# Side-chain replacements in a nanobody against an LpdD-like protein

The target is an LpdD-like chaperone-like domain-containing protein from Lactobacillaceae, or possibly one domain of it.

Target sequence: MHVKTLASTEQTVQFAVTETDYTMHLKLERQTSDLLIQIIGGDVPHYGVITTVDKTGKALTTALPSRPGHVHQEKVLIDQVLKTVKPLITNNAVLVSGMHVNEITPAQMRAAMPMAHELGVALAKWLKAHPDQTQVVTYAK

Starting nanobody: QVQLQESGGGLVQPGGSLRLSCAASGFTFSGYAMNWVRQAPGEGREWVSSILYYPDLTYYADSVKGRFTIARDNVKNTLYLLMDSLKSDDTAVYYCARADGFAFEDLEAMDSWGQGTQVTVSS

Modelled complex:
Amino acid sequence: MHVKTLASTEQTVQFAVTETDYTMHLKLERQTSDLLIQIIGGDVPHYGVITTVDKTGKALTTALPSRPGHVHQEKVLIDQVLKTVKPLITNNAVLVSGMHVNEITPAQMRAAMPMAHELGVALAKWLKAHPDQTQVVTYAK
Amino acid sequence: QVQLQESGGGLVQPGGSLRLSCAASGFTFSGYAMNWVRQAPGEGREWVSSILYYPDLTYYADSVKGRFTIARDNVKNTLYLLMDSLKSDDTAVYYCARADGFAFEDLEAMDSWGQGTQVTVSS
């Protein structure tokens, strides 16, 4: 299983991994130290689940309305990425996920967790190589 | 042919502990999400806990969080449930179940079931 880096800047990166016959993407955008992470893929990408993480590591998950019978499933993809990335979150993070593969096979379903794991490892490596830059924050009185 | 065999149930006092085991055969155990589901007398089945095929992802029903621990041994093809601080409300038949994919909380996603092991918590 091989992760490709599709794009990288100082504050953004996109990874892709392909297994069997579908692709999962991870996109990161960083605002100062805040992270927006998207885990999407399959034939019909969408947003099904959102997880927020604060600087203490507390996570909150909301399932968005989806096609009948599909609630909370993308949460496990987010959780898999968070296992390697969560220790590297220094402030707020937002993770969104949505995967739809038309007529998904059991083999494709089983590949989803390893694919998400490899994307999480790749993102953790990128974050270590691209640390936050210090910014001066001042507030009006 | 998928086979799941639970063991380790019994009678225990409130506050006690038990460890349940589920021996699995007939499939590649390490590639499947595994679940514990319980059924109290006169009740429907209630999902208790799940462990994914990456063994470090675990999920628990709110009623058992902090008291129960799910684990798997992919070498021995065995699923475990360590139950601590047991309460009378935990009295049930406990089933081991295999899920296809990662839709594990949903009882309809479970495609193979064991015969169950009785846990009775009484004073």

The site is largely helical, spanning target residues His72 to Lys83 and Pro106 to His117. It mixes nonpolar side chains, such as Val76 and Met113, with charged ones, such as Asp79 and Arg110. Numbering is sequential along each chain and follows no antibody scheme.

All structures and outcomes here are computed predictions, not measurements. Each trial alters the nanobody's binding loops (CDR1 to CDR3) in the working design, the best variant so far.

## 1. Glycine 31 to aspartate, aspartate 56 to tryptophan, alanine 103 to leucine

In the binder, Gly31 (CDR1) grazes target Arg110, the Asp56 backbone (CDR2) hydrogen-bonds to target Lys83, and Ala103 (CDR3) has no stable contact. The replacements reduce predicted target engagement. The variant has no reliable pose, so contacts cannot assign the cause.

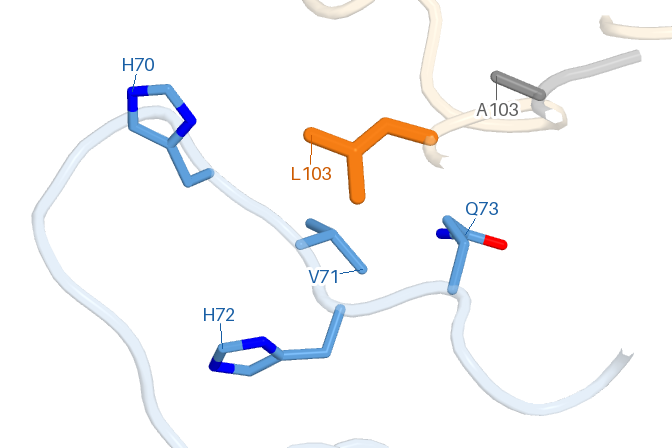
Alanine 103 to leucine near target His72 and Gln73, with the old side chain gray, the new one orange and target residues blue. Dashes in these pictures mark polar contacts in a single prediction; the discussion ignores those that don't recur across predictions.

## 2. Phenylalanine 104 to tyrosine

Binder Phe104 in CDR3 rests against target Val76. The replacement is predicted to be unfavorable. It adds only a hydroxyl, yet no dependable pose results, and the reason is unclear.

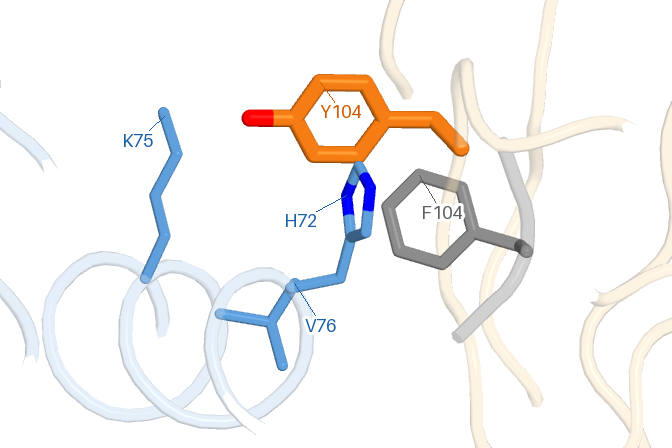
Phenylalanine 104 to tyrosine beside target His72, Lys75 and Val76.

## 3. Aspartate 56 to phenylalanine

Binder Asp56 meets target Lys83 through a backbone hydrogen bond. The variant is expected to bind more loosely than the working design. Its placement is uncertain, but losing a negative charge near the lysine may be costly, as it may be with tryptophan in trial 1.

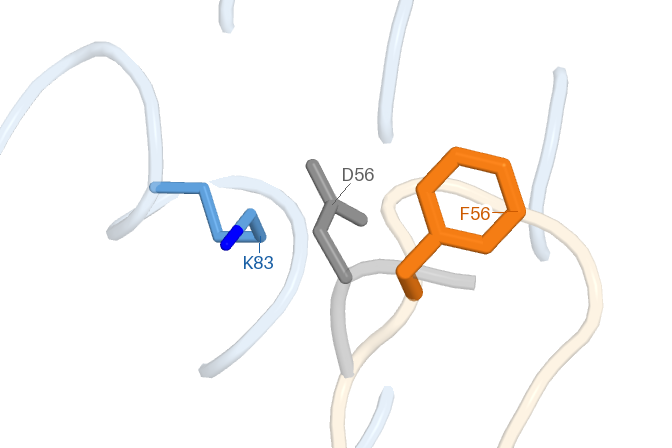
Aspartate 56 to phenylalanine near target Lys83, with the variant overlaid on the earlier design's pose.

## 4. Glycine 31 to aspartate, tyrosine 53 to tryptophan

Binder Gly31 only brushes target Arg110, while Tyr53 in CDR2 lies against target Arg110 and Met113 and hydrogen-bonds to the Met109 backbone. Modelled engagement falls, and the starting nanobody remains the working design. No pose is well defined, though the larger tryptophan may fit the tyrosine's space poorly.

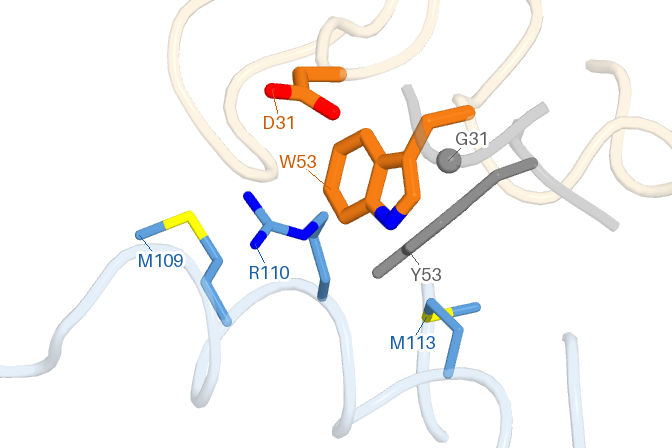
Tyrosine 53 to tryptophan and glycine 31 to aspartate, with target Met109, Arg110 and Met113.

## 5. Glycine 31 to aspartate, proline 55 to glycine, phenylalanine 104 to tyrosine

Binder Gly31 skims target Arg110, Pro55 in CDR2 has no persistent contact, and Phe104 touches target Val76. The combination is predicted to be strongly favorable and becomes the working design.

Asp31 forms a salt bridge with target Arg110. The Gly55 backbone takes over from Asp56 in bonding to target Lys83, and Tyr104 keeps the Val76 contact while adding a backbone hydrogen bond to target Gln73. Glycine may allow a loop shape that proline forbids, but it is not tested alone. Given trial 2, the value of Tyr104 is uncertain and may depend on context.

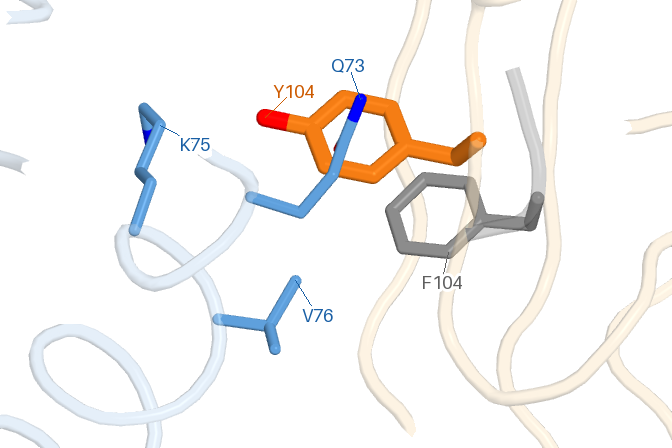
Phenylalanine 104 to tyrosine beside target Gln73, Lys75 and Val76.

## 6. Aspartate 31 to serine, tyrosine 104 to methionine

Binder Asp31 pairs with target Arg110, and Tyr104 contacts target Gln73 and Val76. Predicted binding is far looser than for the working design, with no reliable pose. Loss of the charge, the aromatic ring or both may be responsible.

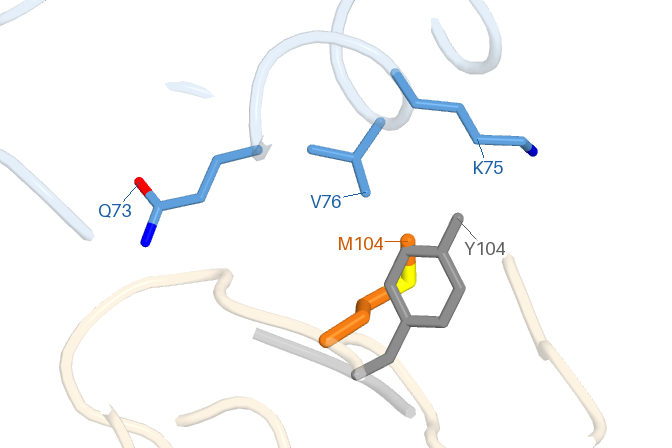
Tyrosine 104 to methionine beside target Gln73, Lys75 and Val76.

## 7. Threonine 28 to asparagine, leucine 52 to phenylalanine

Binder Thr28 in CDR1 has no lasting contact, while Leu52 in CDR2 sits against target Val76. The pair reduces computed engagement. Asn28 gains no contact and Phe52 still meets Val76, but binder Tyr53 loses target Arg110 and binder Leu57 loses target Gln80. The bulkier ring may displace its loop neighbors.

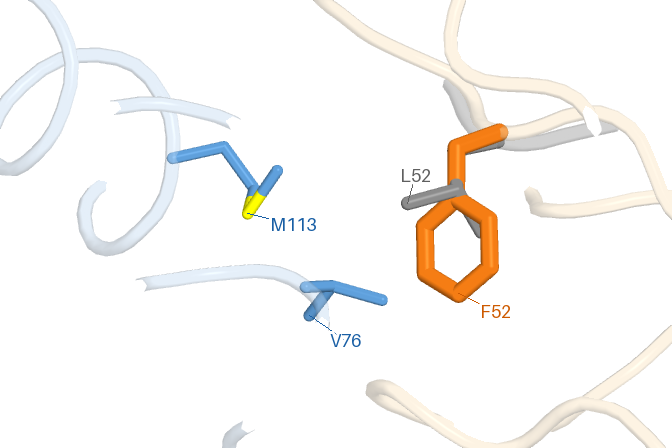
Leucine 52 to phenylalanine near target Val76 and Met113.

## 8. Alanine 103 to glycine

Binder Ala103 makes only glancing contact with target Gln73. The replacement is predicted to be favorable and is carried forward. The Gly103 backbone hydrogen-bonds to Gln73, binder Tyr59 and Tyr104 reach target Lys75, and binder Phe102 reaches target Met113. Added backbone freedom may let CDR3 settle closer.

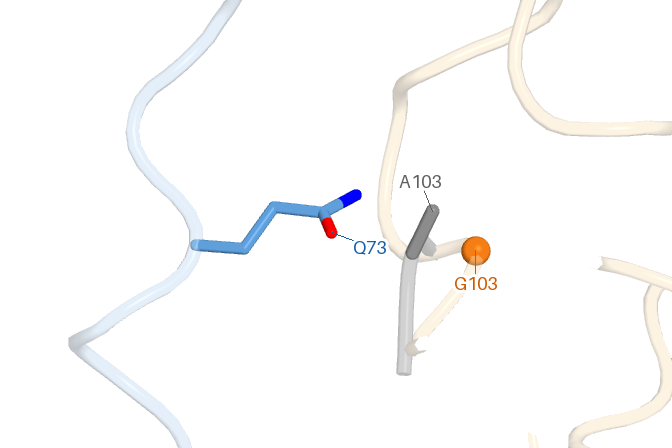
Alanine 103 to glycine beside target Gln73.

## 9. Tyrosine 53 to tryptophan, phenylalanine 102 to tryptophan, aspartate 106 to glutamate

Binder Tyr53 bonds to the target backbone at Met109 and Arg110. In CDR3, Phe102 lies against target Gln73, Val76 and Met113, and Asp106 grazes Gln73. The variant is expected to bind far more loosely and has no well-defined pose. Two enlarged rings may crowd the interface, although the three effects cannot be separated.

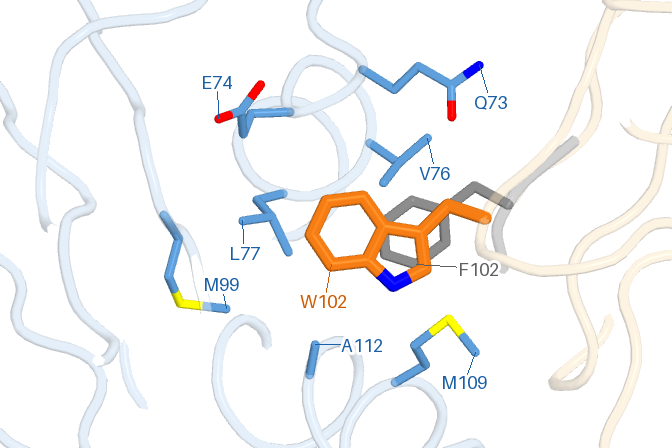
Phenylalanine 102 to tryptophan among target Gln73, Val76, Leu77, Met109 and Ala112.

## 10. Tyrosine 54 to arginine

Binder Tyr54 in CDR2 covers target Gln80, Met113, Pro114 and His117. Predicted engagement drops sharply. Arg54 scarcely reaches Pro114, binder Tyr53 loses both bonds to the target backbone, and the bond to target Lys83 shifts from Gly55 to Asp56. A flexible, charged side chain appears to be a poor substitute for a flat ring here.

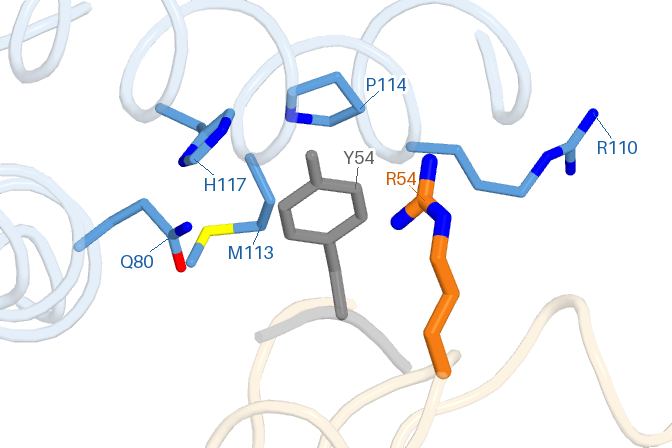
Tyrosine 54 to arginine near target Gln80, Met113, Pro114 and His117.

## 11. Alanine 33 to threonine, leucine 52 to isoleucine

Binder Ala33 in CDR1 has no stable contact, and Leu52 now touches target Val76 and Met113. The pair is computed to be favorable and is kept. Thr33 gains no contact and Ile52 meets only Val76. Binder Leu57 gains Val76 and Phe102 gains target Leu77 and Ala112, although Tyr53 loses its bond to the target Arg110 backbone. The benefit may be indirect, with one or both β-branched residues adjusting loop packing.

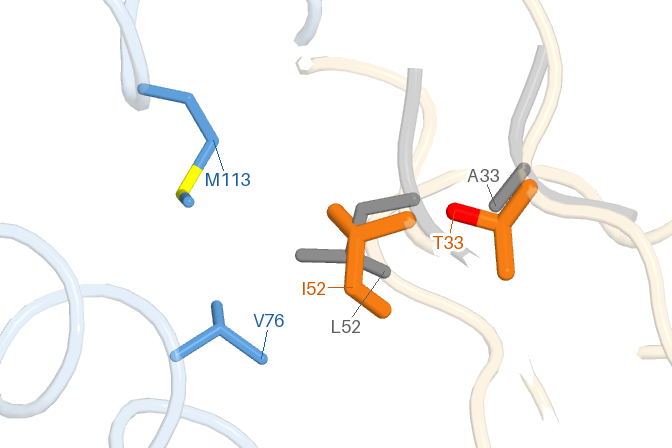
Leucine 52 to isoleucine and alanine 33 to threonine, with target Val76 and Met113.

## 12. Tyrosine 59 to phenylalanine

Binder Tyr59 in CDR2 lies along target Lys75, Val76 and Asp79 and hydrogen-bonds to Asp79. Predicted binding is far looser, and the pose becomes unreliable. Only the hydroxyl is removed, which suggests that its bond to the carboxylate is an important anchor.

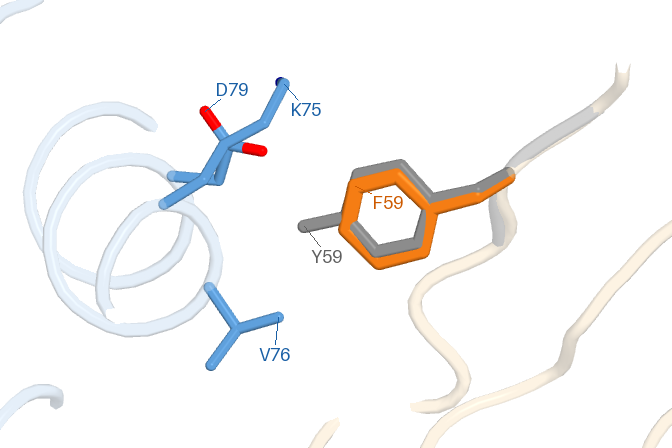
Tyrosine 59 to phenylalanine near target Lys75, Val76 and Asp79, with the variant overlaid on the earlier design's pose.

## 13. Glycine 103 to asparagine

Binder Gly103 bonds through its backbone to target Gln73. The replacement improves modelled engagement and joins the working design. Asn103 rests on Gln73 and bonds to its backbone, binder Tyr104 gains a hydrogen bond to target His72, and Tyr53 regains its bond to target Arg110. These polar contacts seem to outweigh the loss of the Asp31 salt bridge and some packing by binder Leu57 and Tyr59.

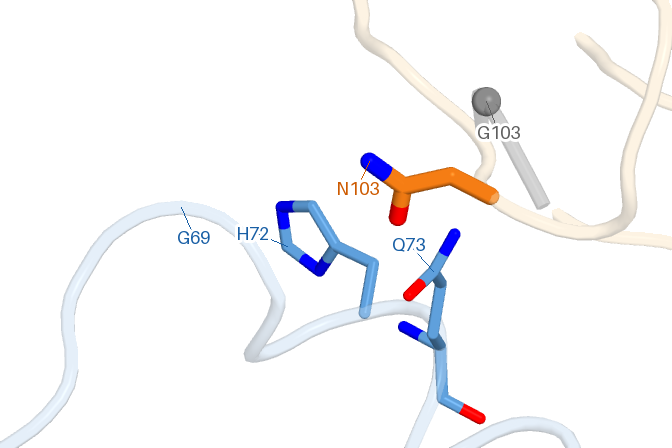
Glycine 103 to asparagine beside target Gly69, His72 and Gln73.

## 14. Tyrosine 53 to tryptophan

Binder Tyr53 now bonds to the target backbone at Met109, Arg110 and Met113, and presses against the latter two. The replacement is predicted to be strongly unfavorable. Trp53 retains the packing but none of these bonds, and binder Asn103 and Tyr104 also lose contacts. The indole apparently cannot reproduce the hydroxyl's bonding geometry, which may also contribute in trials 4 and 9.

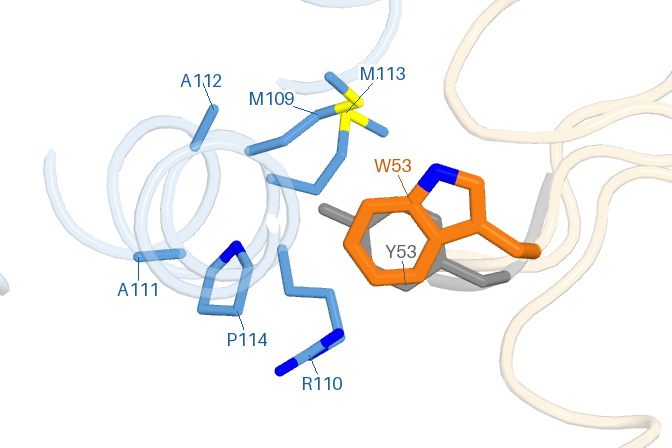
Tyrosine 53 to tryptophan beside target Met109 through Pro114.

## 15. Tyrosine 53 to methionine, glycine 55 to proline

Binder Tyr53 holds target Met109, Arg110 and Met113, while the Gly55 backbone bonds to target Lys83. The variant is expected to bind far more loosely. Met53 only brushes Met113, whereas Pro55 contacts target Gln80, Met113 and His117, and the Asp31 salt bridge returns. Binder Ile52, Tyr54 and Phe102 each lose some packing. Removing the tyrosine is a plausible cause, though proline may contribute.

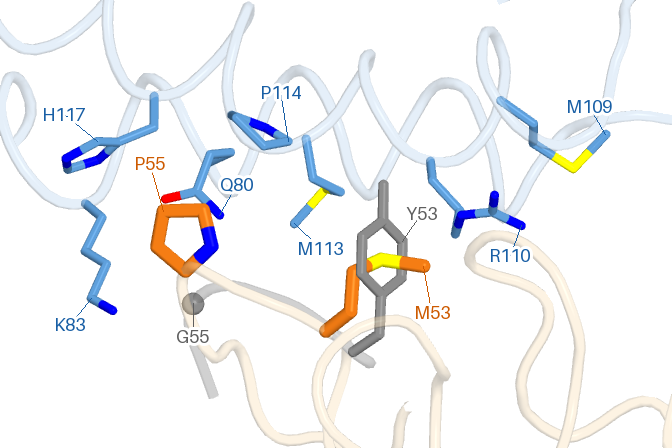
Tyrosine 53 to methionine and glycine 55 to proline, with target Gln80, Lys83, Met109, Arg110 and Met113.

## 16. Glycine 55 to phenylalanine

Binder Gly55 engages only target Lys83, through its backbone. The replacement reduces predicted engagement. Phe55 keeps that bond and covers target Gln80, Met113, Pro114 and His117, but binder Tyr54 loses Gln80 and Met113, and Tyr53 loses its bond to target Arg110. The new ring probably competes with Tyr54 for the same surface.

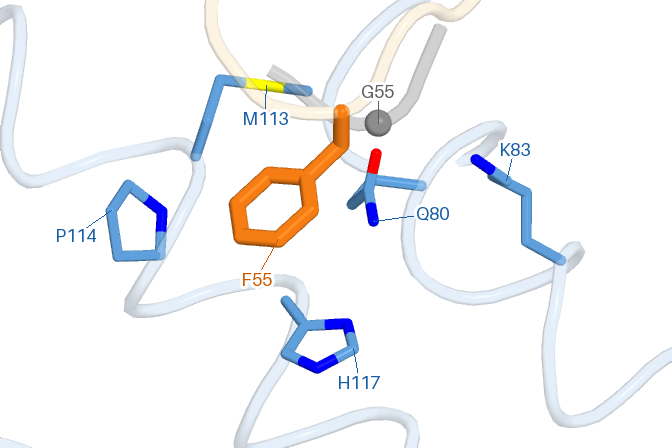
Glycine 55 to phenylalanine among target Gln80, Lys83, Met113, Pro114 and His117.

## Final design and target preferences

The design from trial 13 ranks best, far above the start, and its interface is confidently predicted. It differs from the starting nanobody by Asp31, Thr33, Ile52, Gly55, Asn103 and Tyr104.

Final nanobody: QVQLQESGGGLVQPGGSLRLSCAASGFTFSDYTMNWVRQAPGEGREWVSSIIYYGDLTYYADSVKGRFTIARDNVKNTLYLLMDSLKSDDTAVYYCARADGFNYEDLEAMDSWGQGTQVTVSS

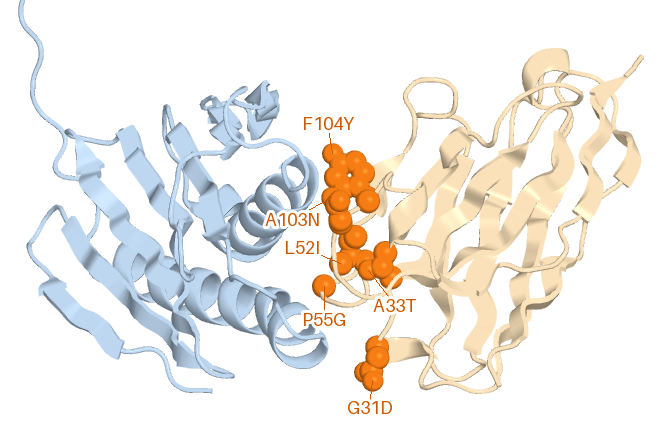
The whole final complex, with the target pale blue, the binder pale orange and side chains that differ from the start as orange spheres.

The predictions favor an interface built on three CDR2 tyrosines: Tyr53 bonding to the target backbone around Met109, Tyr54 covering the target's Met113 and Pro114, and Tyr59 offering its hydroxyl to target Asp79. Beside them, they favor glycine at binder position 55 and, on evidence from paired replacements, an aliphatic residue at 52 against target Val76.

In CDR3, the favored arrangement places Phe102 on the nonpolar patch around target Val76, Leu77 and Ala112, a small polar asparagine at 103 against target Gln73, and an aromatic residue at 104 by target His72. Binder Asp100 forms a salt bridge with target Arg110 but is never varied, and the nearby Asp31 is never tested alone.

The predictions disfavor tryptophan at binder position 53, arginine at 54, bulky rings at 55 or 56, and loss of the hydroxyl at 59. In these models, a larger side chain's contacts do not compensate for those it costs its neighbors.